# A minibinder against a polymerase beta domain protein

The target is a polymerase beta domain protein, and the surface its binder covers comprises one face of a helix, a neighbouring strand, a short helical turn and the adjoining loops. Aromatic and aliphatic side chains lie there among charged and hydroxyl-bearing ones.

Target sequence: MQTTDAILSTIRAHSSQLQACGVSRIGVFGSASRGDMSPTSDVDVLIDFQEGKKTYKNFISTTHTLEQALQLPVDAVTAGSISPYIKPYIEKDIRYVQI

Starting minibinder, 89 residues: QYHFYEKLKSPAAGIRLARQLIDIFEDQGMEEAVALLREVLDRLRREGEAGLRLFRRIVRVFDELAEAGEEEDVSAEMLRILREEQRRQ

Modelled complex:
Amino acid sequence: MQTTDAILSTIRAHSSQLQACGVSRIGVFGSASRGDMSPTSDVDVLIDFQEGKKTYKNFISTTHTLEQALQLPVDAVTAGSISPYIKPYIEKDIRYVQI
Amino acid sequence: QYHFYEKLKSPAAGIRLARQLIDIFEDQGMEEAVALLREVLDRLRREGEAGLRLFRRIVRVFDELAEAGEEEDVSAEMLRILREEQRRQ
Repeated sequence: MQTTDAILSTIRAHSSQLQACGVSRIGVFGSASRGDMSPTSDVDVLIDFQEGKKTYKNFISTTHTLEQALQLPVDAVTAGSISPYIKPYIEKDIRYVQI
Repeated sequence: QYHFYEKLKSPAAGIRLARQLIDIFEDQGMEEAVALLREVLDRLRREGEAGLRLFRRIVRVFDELAEAGEEEDVSAEMLRILREEQRRQ
């Protein structure tokens, strides 16, 4: 099981690839950020895109890149897709990697 | 090639992806695509597996358009699919 720091380091190590997908920042939240993942857990990520780069193709490419890099299923969201009801819980846990 | 339609195994997964696509297309100013996706989201919530089958068809076409560099056509293709589904009733 990867630690939170290992997950963040892996994402950072792929920053060139993520930048090519139009990514400006990745946030890891949920069980991965708290260090309490189960073997069946997905990695929850928030994707921030560069201006003008939030597209369907870039969202697919980013999610695929993250799954290949981490060798784990990824649940990816953007800020605008997050319910206001759960946003405070995400903001409490989230840990960012600048791309 | 990576394909989102292969990850759509439940109505819940479909609802999550539909809400994500609405945010993406809103940011691009694609108001017709957003309106059509809100209709699909309603079907996912009300019709379960039937809504999921419809959404999987739509996402497969989105993947094909993205691969071909023709993402501007998503609204037209989505409308075509929705009209076909209405006629099958």

At the start, the binder's N-terminal loop lays Tyr2 and Phe4 along the target helix that carries Tyr56, Phe59, Ile60 and Thr63. The binder's first helix reaches target Lys54, Asp75, Thr78 and Ser81, while its third helix meets target Tyr56.

Every structure and every verdict on binding here comes from computation, not measurement. Each mutant is built on, and compared with, the best design so far, called the incumbent. All substitutions are in the binder.

## p.Asp27Tyr and p.Asp63Ile

Introducing p.Asp27Tyr and p.Asp63Ile greatly decreases predicted affinity. In the incumbent, Asp27 rests against target Lys54 and Asp63 hydrogen-bonds to target Tyr56. The mutant cannot be placed reliably, so its contacts are unknown. Isoleucine cannot make that hydrogen bond, and tyrosine removes a negative charge beside a lysine; either could matter.

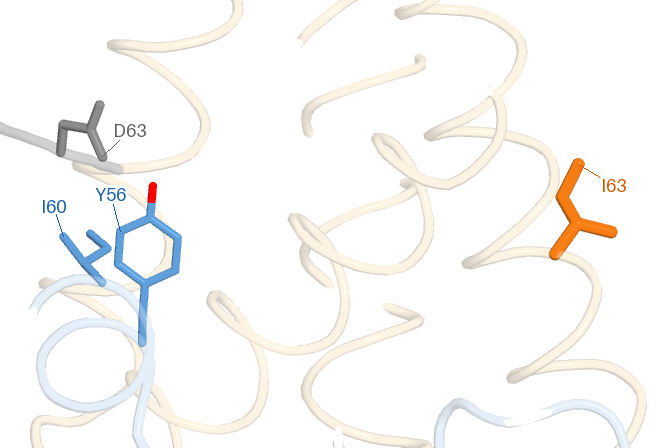
p.Asp63Ile overlaid on the incumbent's pose, with the old side chain gray, the new one orange, and target Tyr56 and Ile60 blue. Here and below, any dashes link polar atoms that lie close in one sampled model; a bond that most other predictions lack is treated as absent in the text.

## p.Arg19Glu

The p.Arg19Glu variant is predicted to bind about as strongly as the incumbent, which stays. Arginine and glutamate alike only graze target Ser81 from the first helix, which may be why a charge reversal matters so little.

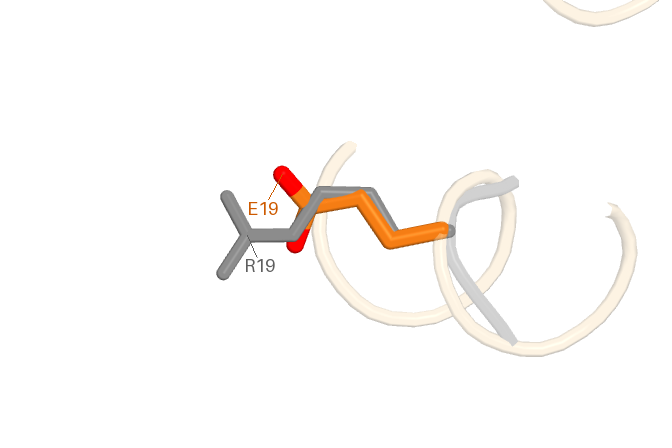
p.Arg19Glu, with no target residue near enough to be drawn.

## p.Tyr2Ile, p.Arg16Leu and p.Glu71Met

With p.Tyr2Ile, p.Arg16Leu and p.Glu71Met, the modelled complex seems far more loosely bound. The incumbent's Tyr2 lies along the target helix and hydrogen-bonds to its Glu67. Binder Arg16 forms a salt bridge with target Asp75, and binder Glu71 bonds to the backbone of target Lys57. No dependable pose emerges for the mutant, but its nonpolar side chains cannot reproduce these polar links, a plausible cause of the loss.

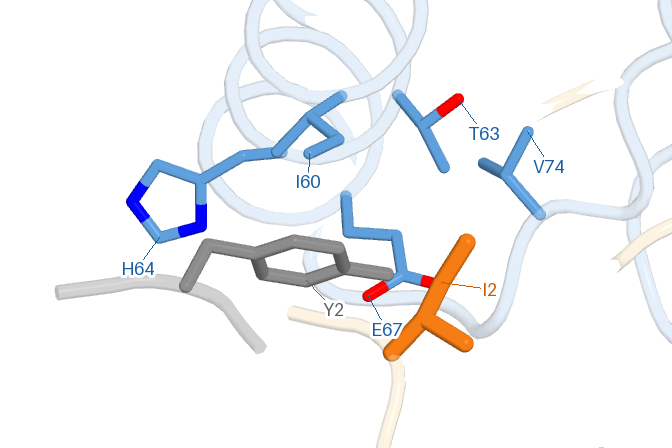
p.Tyr2Ile overlaid on the incumbent's pose, beside target Ile60, Thr63, His64 and Glu67.

## p.Arg19Phe

Introducing p.Arg19Phe leaves predicted affinity essentially unchanged, and it is not kept. The ring skims target Ser81 as arginine does, and a new hydrogen bond from binder Lys7 to the backbone of target Val74 brings no evident benefit. Position 19 appears indifferent to basic, acidic or aromatic character.

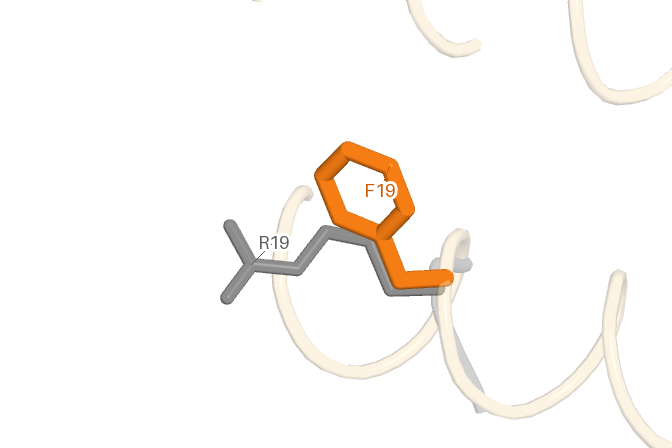
p.Arg19Phe, with no target residue within drawing distance.

## p.Gln20Asn and p.Ile24Tyr

The variant carrying p.Gln20Asn and p.Ile24Tyr is expected to bind much less strongly. In the first helix, binder Gln20 hydrogen-bonds to target Thr78 and Ser81, whereas Asn20 bonds to the backbone of target Val74 and Ala76. Binder Tyr24 keeps isoleucine's contacts with target Lys54, Thr55 and Phe59 and adds Tyr56, but binder Glu71 loses its bond to target Lys57. The large ring may disturb how the helix seats, although the two substitutions are not separated.

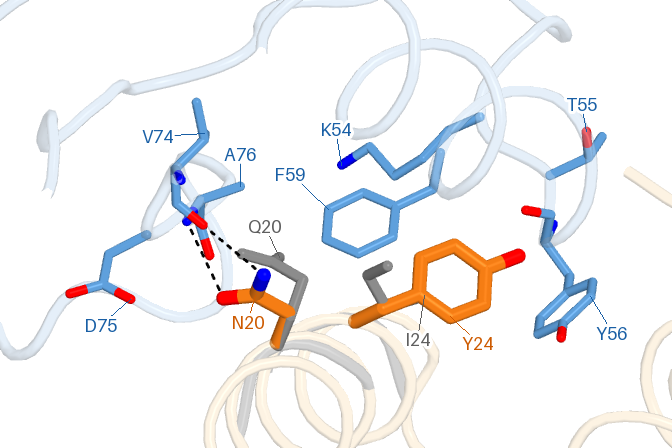
p.Gln20Asn and p.Ile24Tyr, with the old binder laid onto the new pose, near target Lys54, Tyr56, Phe59, Val74 and Ala76.

## p.Phe4Ser, p.Asp23Trp and p.Gln28Ile

With p.Phe4Ser, p.Asp23Trp and p.Gln28Ile, the computed complex seems more loosely bound. Binder Phe4 covers target Tyr56, Phe59, Ile60 and Thr63, a patch that serine scarcely reaches. Binder Trp23 touches target Val77 and Ser81 but lacks aspartate's salt bridge to Lys54 and hydrogen bond to Thr78. Binder Ile28 keeps contact with target Thr55 and adds Lys54.

The pose shifts, and binder Gln20 and Asp27 find new hydrogen-bonding partners. These apparently fail to repay the lost aromatic cover and charge pairing.

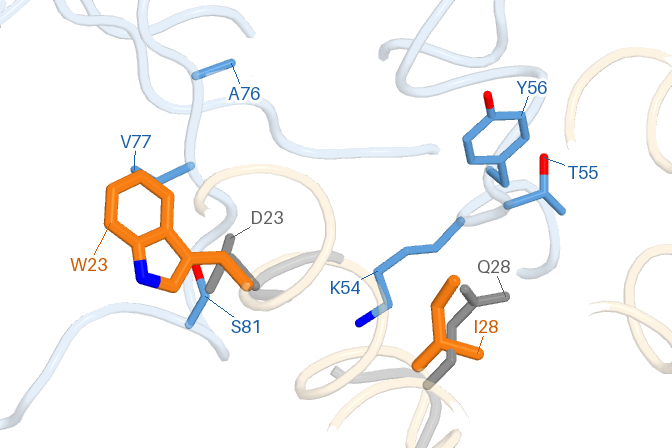
p.Asp23Trp and p.Gln28Ile, with the old binder laid onto the new pose, near target Lys54, Thr55, Val77 and Ser81.

## p.Ile24Tyr and p.Phe25Ile

Introducing p.Ile24Tyr and p.Phe25Ile sharply lowers predicted affinity and leaves the binder's placement uncertain. In the incumbent, Ile24 fits against target Lys54, Thr55 and Phe59, while Phe25 only brushes target Tyr56. A second heavy loss involving Tyr24 suggests that the ring suits this site poorly, though replacing Phe25 could also unsettle the binder's own fold.

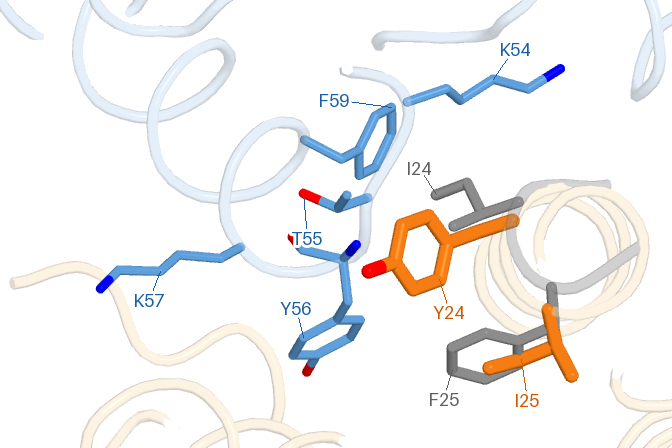
p.Ile24Tyr and p.Phe25Ile overlaid on the incumbent's pose, beside target Lys54, Thr55, Tyr56 and Phe59.

## p.Phe4Trp, p.Ile24Glu and p.Glu71Ile

The p.Phe4Trp, p.Ile24Glu and p.Glu71Ile variant is predicted to bind far less strongly. It has no trustworthy pose, so any explanation rests on the old contacts. Tryptophan may crowd the target helix, glutamate brings a charge to where isoleucine meets target Phe59, and the side chain of binder Ile71 cannot hydrogen-bond to the backbone of target Lys57.

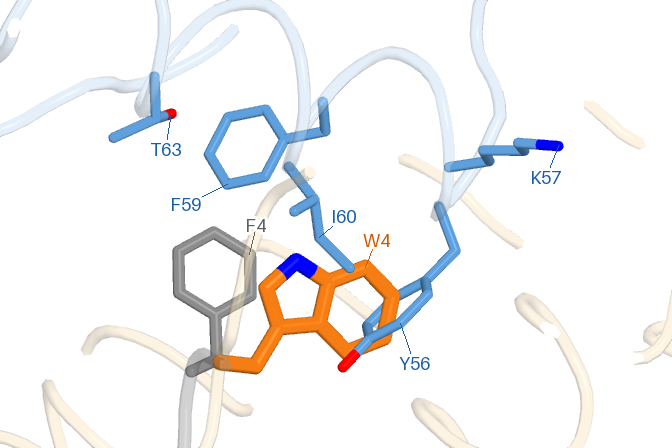
p.Phe4Trp overlaid on the incumbent's pose, beside target Tyr56, Phe59, Ile60 and Thr63.

## p.Tyr2Gln and p.Asp63Ala

With p.Tyr2Gln and p.Asp63Ala, the predicted complex seems much more loosely bound, and its geometry is unresolved. The binder gives up both the ring that lies on target Ile60, Thr63, His64 and Glu67 and the carboxylate that bonds to target Tyr56. Each position has now figured in two large losses, though never alone. The starting design remains the incumbent.

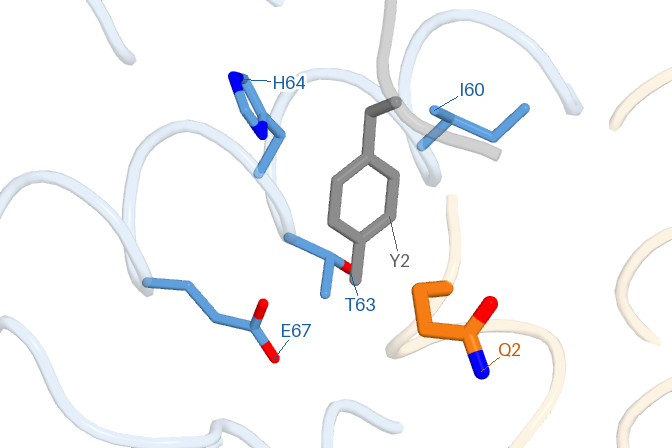
p.Tyr2Gln overlaid on the incumbent's pose, beside target Ile60, Thr63, His64 and Glu67.

## p.Phe4Tyr and p.Gln20Lys

Introducing p.Phe4Tyr and p.Gln20Lys increases predicted affinity, and this mutant becomes the incumbent. Binder Tyr4 retains target Phe59, Ile60 and Thr63 but no longer leans on Tyr56. Binder Lys20 trades glutamine's hydrogen bonds to target Thr78 and Ser81 for a salt bridge with Asp75 and a bond to the Ala76 backbone. Binder Glu71 also settles against target Lys57. Charge pairing with the strand is a plausible source of the gain, but neither substitution is tested alone.

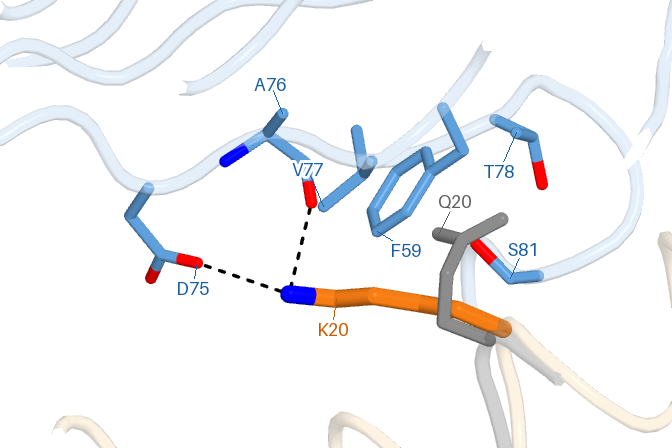
p.Gln20Lys among target Phe59, Asp75, Ala76, Val77, Thr78 and Ser81.

## p.Ile24Val, p.Val59Met and p.Phe62Ala

The variant with p.Ile24Val, p.Val59Met and p.Phe62Ala is expected to bind far less strongly than the new incumbent. Binder Val24 keeps isoleucine's partners. In the binder's third helix, Met59 presses on target Tyr56, which valine hardly reaches, and Ala62 still touches that ring. Elsewhere, binder Gln28 gains a bond to the target backbone, while binder Tyr4 and Ala66 lose target Phe59 and Lys57, respectively.

These modest changes do not readily explain so large a loss. Removing the Phe62 ring may leave a cavity that loosens the surrounding packing.

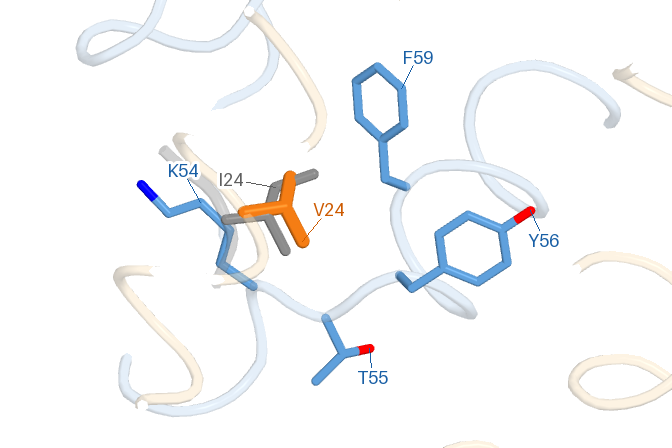
p.Ile24Val beside target Lys54, Thr55, Tyr56 and Phe59.

## p.Lys20Arg, p.Leu21Phe and p.Asp23Leu

With p.Lys20Arg, p.Leu21Phe and p.Asp23Leu, the modelled complex seems far looser, with no reliable arrangement of the partners. In the incumbent's first helix, Lys20 pairs with target Asp75, Leu21 contacts target Tyr56, and Asp23 links to target Lys54 and Thr78. Leucine cannot supply aspartate's polar bonds, and the two bulkier replacements may fit badly despite their conservative chemistry.

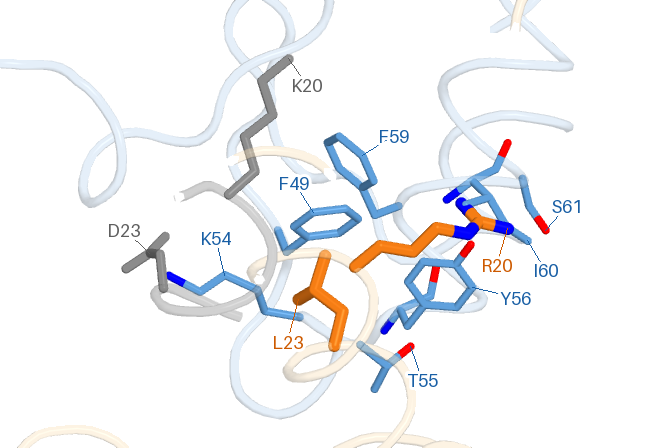
p.Lys20Arg and p.Asp23Leu overlaid on the incumbent's pose, with target residues including Lys54, Thr55, Tyr56 and Phe59.

## p.Lys20Asn, p.Val61Ala and p.Glu77Ala

Introducing p.Lys20Asn, p.Val61Ala and p.Glu77Ala raises predicted affinity, and all three are carried forward. Binder Asn20 forfeits the salt bridge to target Asp75, but keeps the bond to the Ala76 backbone and adds bonds to the Thr78 backbone and to Ser81. A short amide, able both to donate and to accept, suits exposed backbone. Nearby, binder Arg19 closes on target Ser81, and binder Asp23 and Gln28 gain backbone bonds to target Gly80 and Lys54.

Binder positions 61 and 77, in the third and fourth helices, make no lasting target contact before or after, though indirect effects remain possible. The earlier loss with Asn20 now looks more attributable to the accompanying Tyr24.

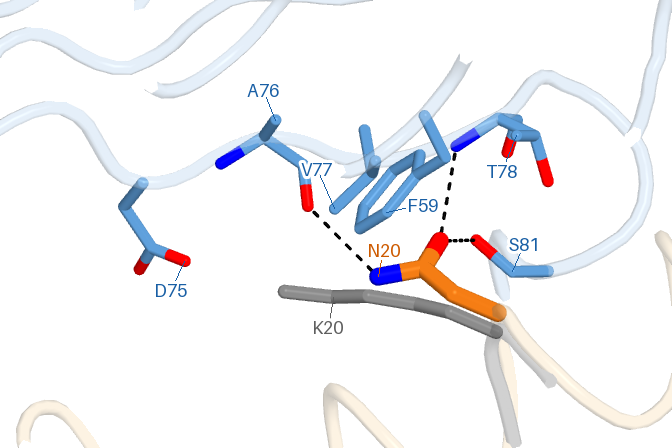
p.Lys20Asn among target Phe59, Asp75, Ala76, Val77, Thr78 and Ser81.

## p.Lys7Asp, p.Leu21Asp and p.Asp27Trp

The p.Lys7Asp, p.Leu21Asp and p.Asp27Trp variant is predicted to bind much more weakly. From the binder's N-terminal loop, Lys7 forms a salt bridge with target Glu67 and bonds to the Val74 backbone; aspartate instead confronts Glu67 with a like charge. Binder Asp21 still meets target Tyr56, and Trp27 still meets target Lys54, but the newly gained backbone bonds of binder Asp23 and Gln28 disappear. Repulsion and the cost of burying a carboxylate in leucine's place may both contribute.

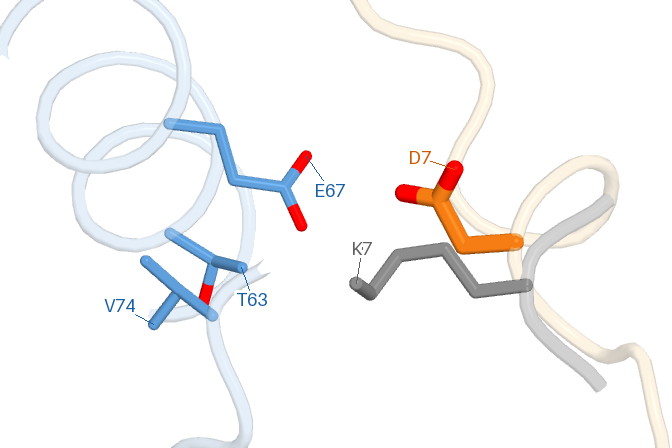
p.Lys7Asp beside target Thr63, Glu67 and Val74.

## p.Leu17Met

With p.Leu17Met, the computed complex seems more tightly bound, and the mutant replaces the incumbent. From the first helix, leucine only just reaches target Phe59, whereas methionine lies against both Tyr56 and Phe59. Binder Lys7 gains contact with target Thr63, and binder Asp23 loses its bond to target Gly80. Here the gain belongs to a single substitution, probably because the longer, unbranched side chain can adapt to both aromatic rings.

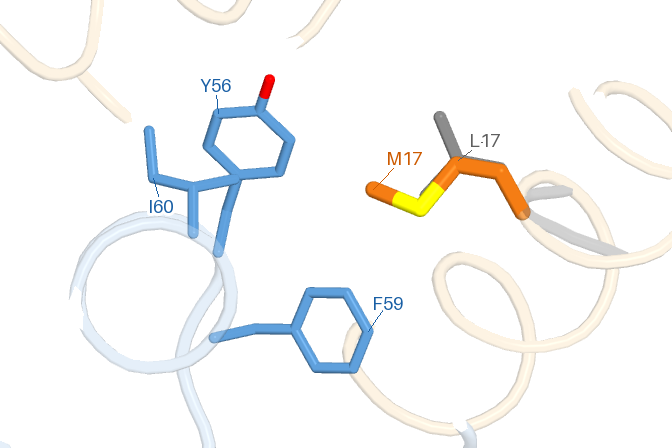
p.Leu17Met beside target Tyr56, Phe59 and Ile60.

## p.Tyr4Phe and p.Ile24Leu

Introducing p.Tyr4Phe and p.Ile24Leu leaves predicted affinity about the same, so the incumbent stands. Either ring at binder position 4 covers target Phe59, Ile60 and Thr63. Binder Leu24 keeps target Lys54 and Phe59 but releases Thr55, and binder Asp23 regains its bond to target Gly80. Unless opposing effects cancel, the tyrosine hydroxyl is dispensable and either aliphatic isomer serves.

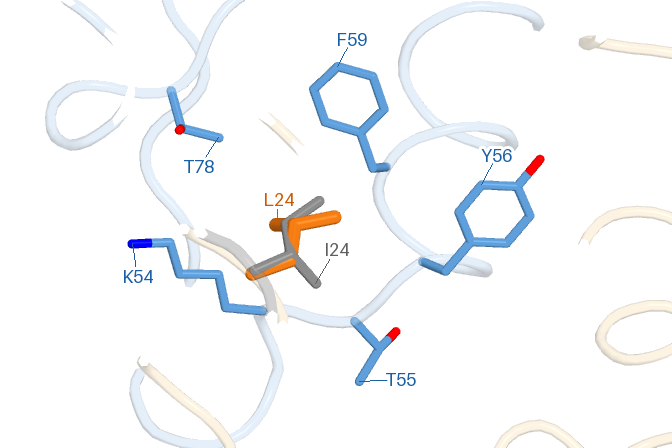
p.Ile24Leu beside target Lys54, Thr55, Tyr56, Phe59 and Thr78.

## The resulting design

The best design carries p.Phe4Tyr, p.Leu17Met, p.Gln20Asn, p.Val61Ala and p.Glu77Ala. It is predicted to bind far more strongly than the starting design, through a confidently modelled interface.

Final sequence: QYHYYEKLKSPAAGIRMARNLIDIFEDQGMEEAVALLREVLDRLRREGEAGLRLFRRIVRAFDELAEAGEEEDVSAAMLRILREEQRRQ

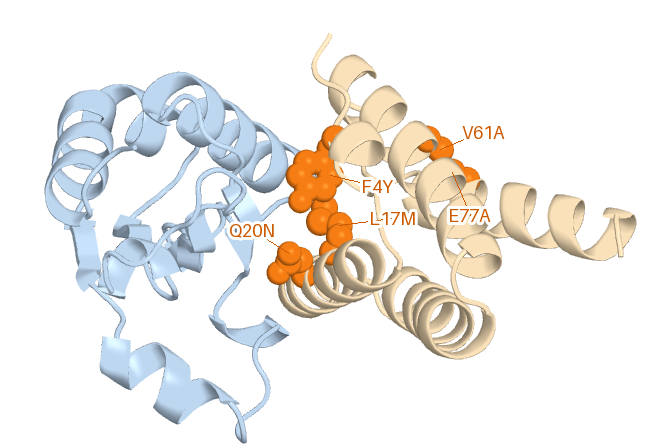
The whole final complex, with the target pale blue, the binder pale orange, and side chains that differ from the start as orange spheres.

## What this target wants from a binder

The predictions favor nonpolar cover over target Tyr56, Phe59 and Ile60. The binder supplies it with tyrosine at position 2, tyrosine or phenylalanine at 4, methionine at 17, leucine at 21, isoleucine or leucine at 24, and phenylalanine at 62. Beside that patch, they favor asparagine at binder position 20, bonding to the backbone of target Ala76 and Thr78.

Around the edge, the favored designs keep complementary partners: binder Lys7 with target Glu67, Arg16 with target Asp75, Asp23 with target Lys54, Asp63 with target Tyr56, and Glu71 with the backbone of target Lys57. Binder position 19 tolerates varied chemistry.

The predictions disfavor designs that remove the rings at binder positions 2, 4 or 62, put tyrosine at 24, place an acid at 7, 21 or 24, or make the polar partners hydrophobic. These warnings come from combined substitutions, so they are less certain for any one position than the predicted benefit of Met17.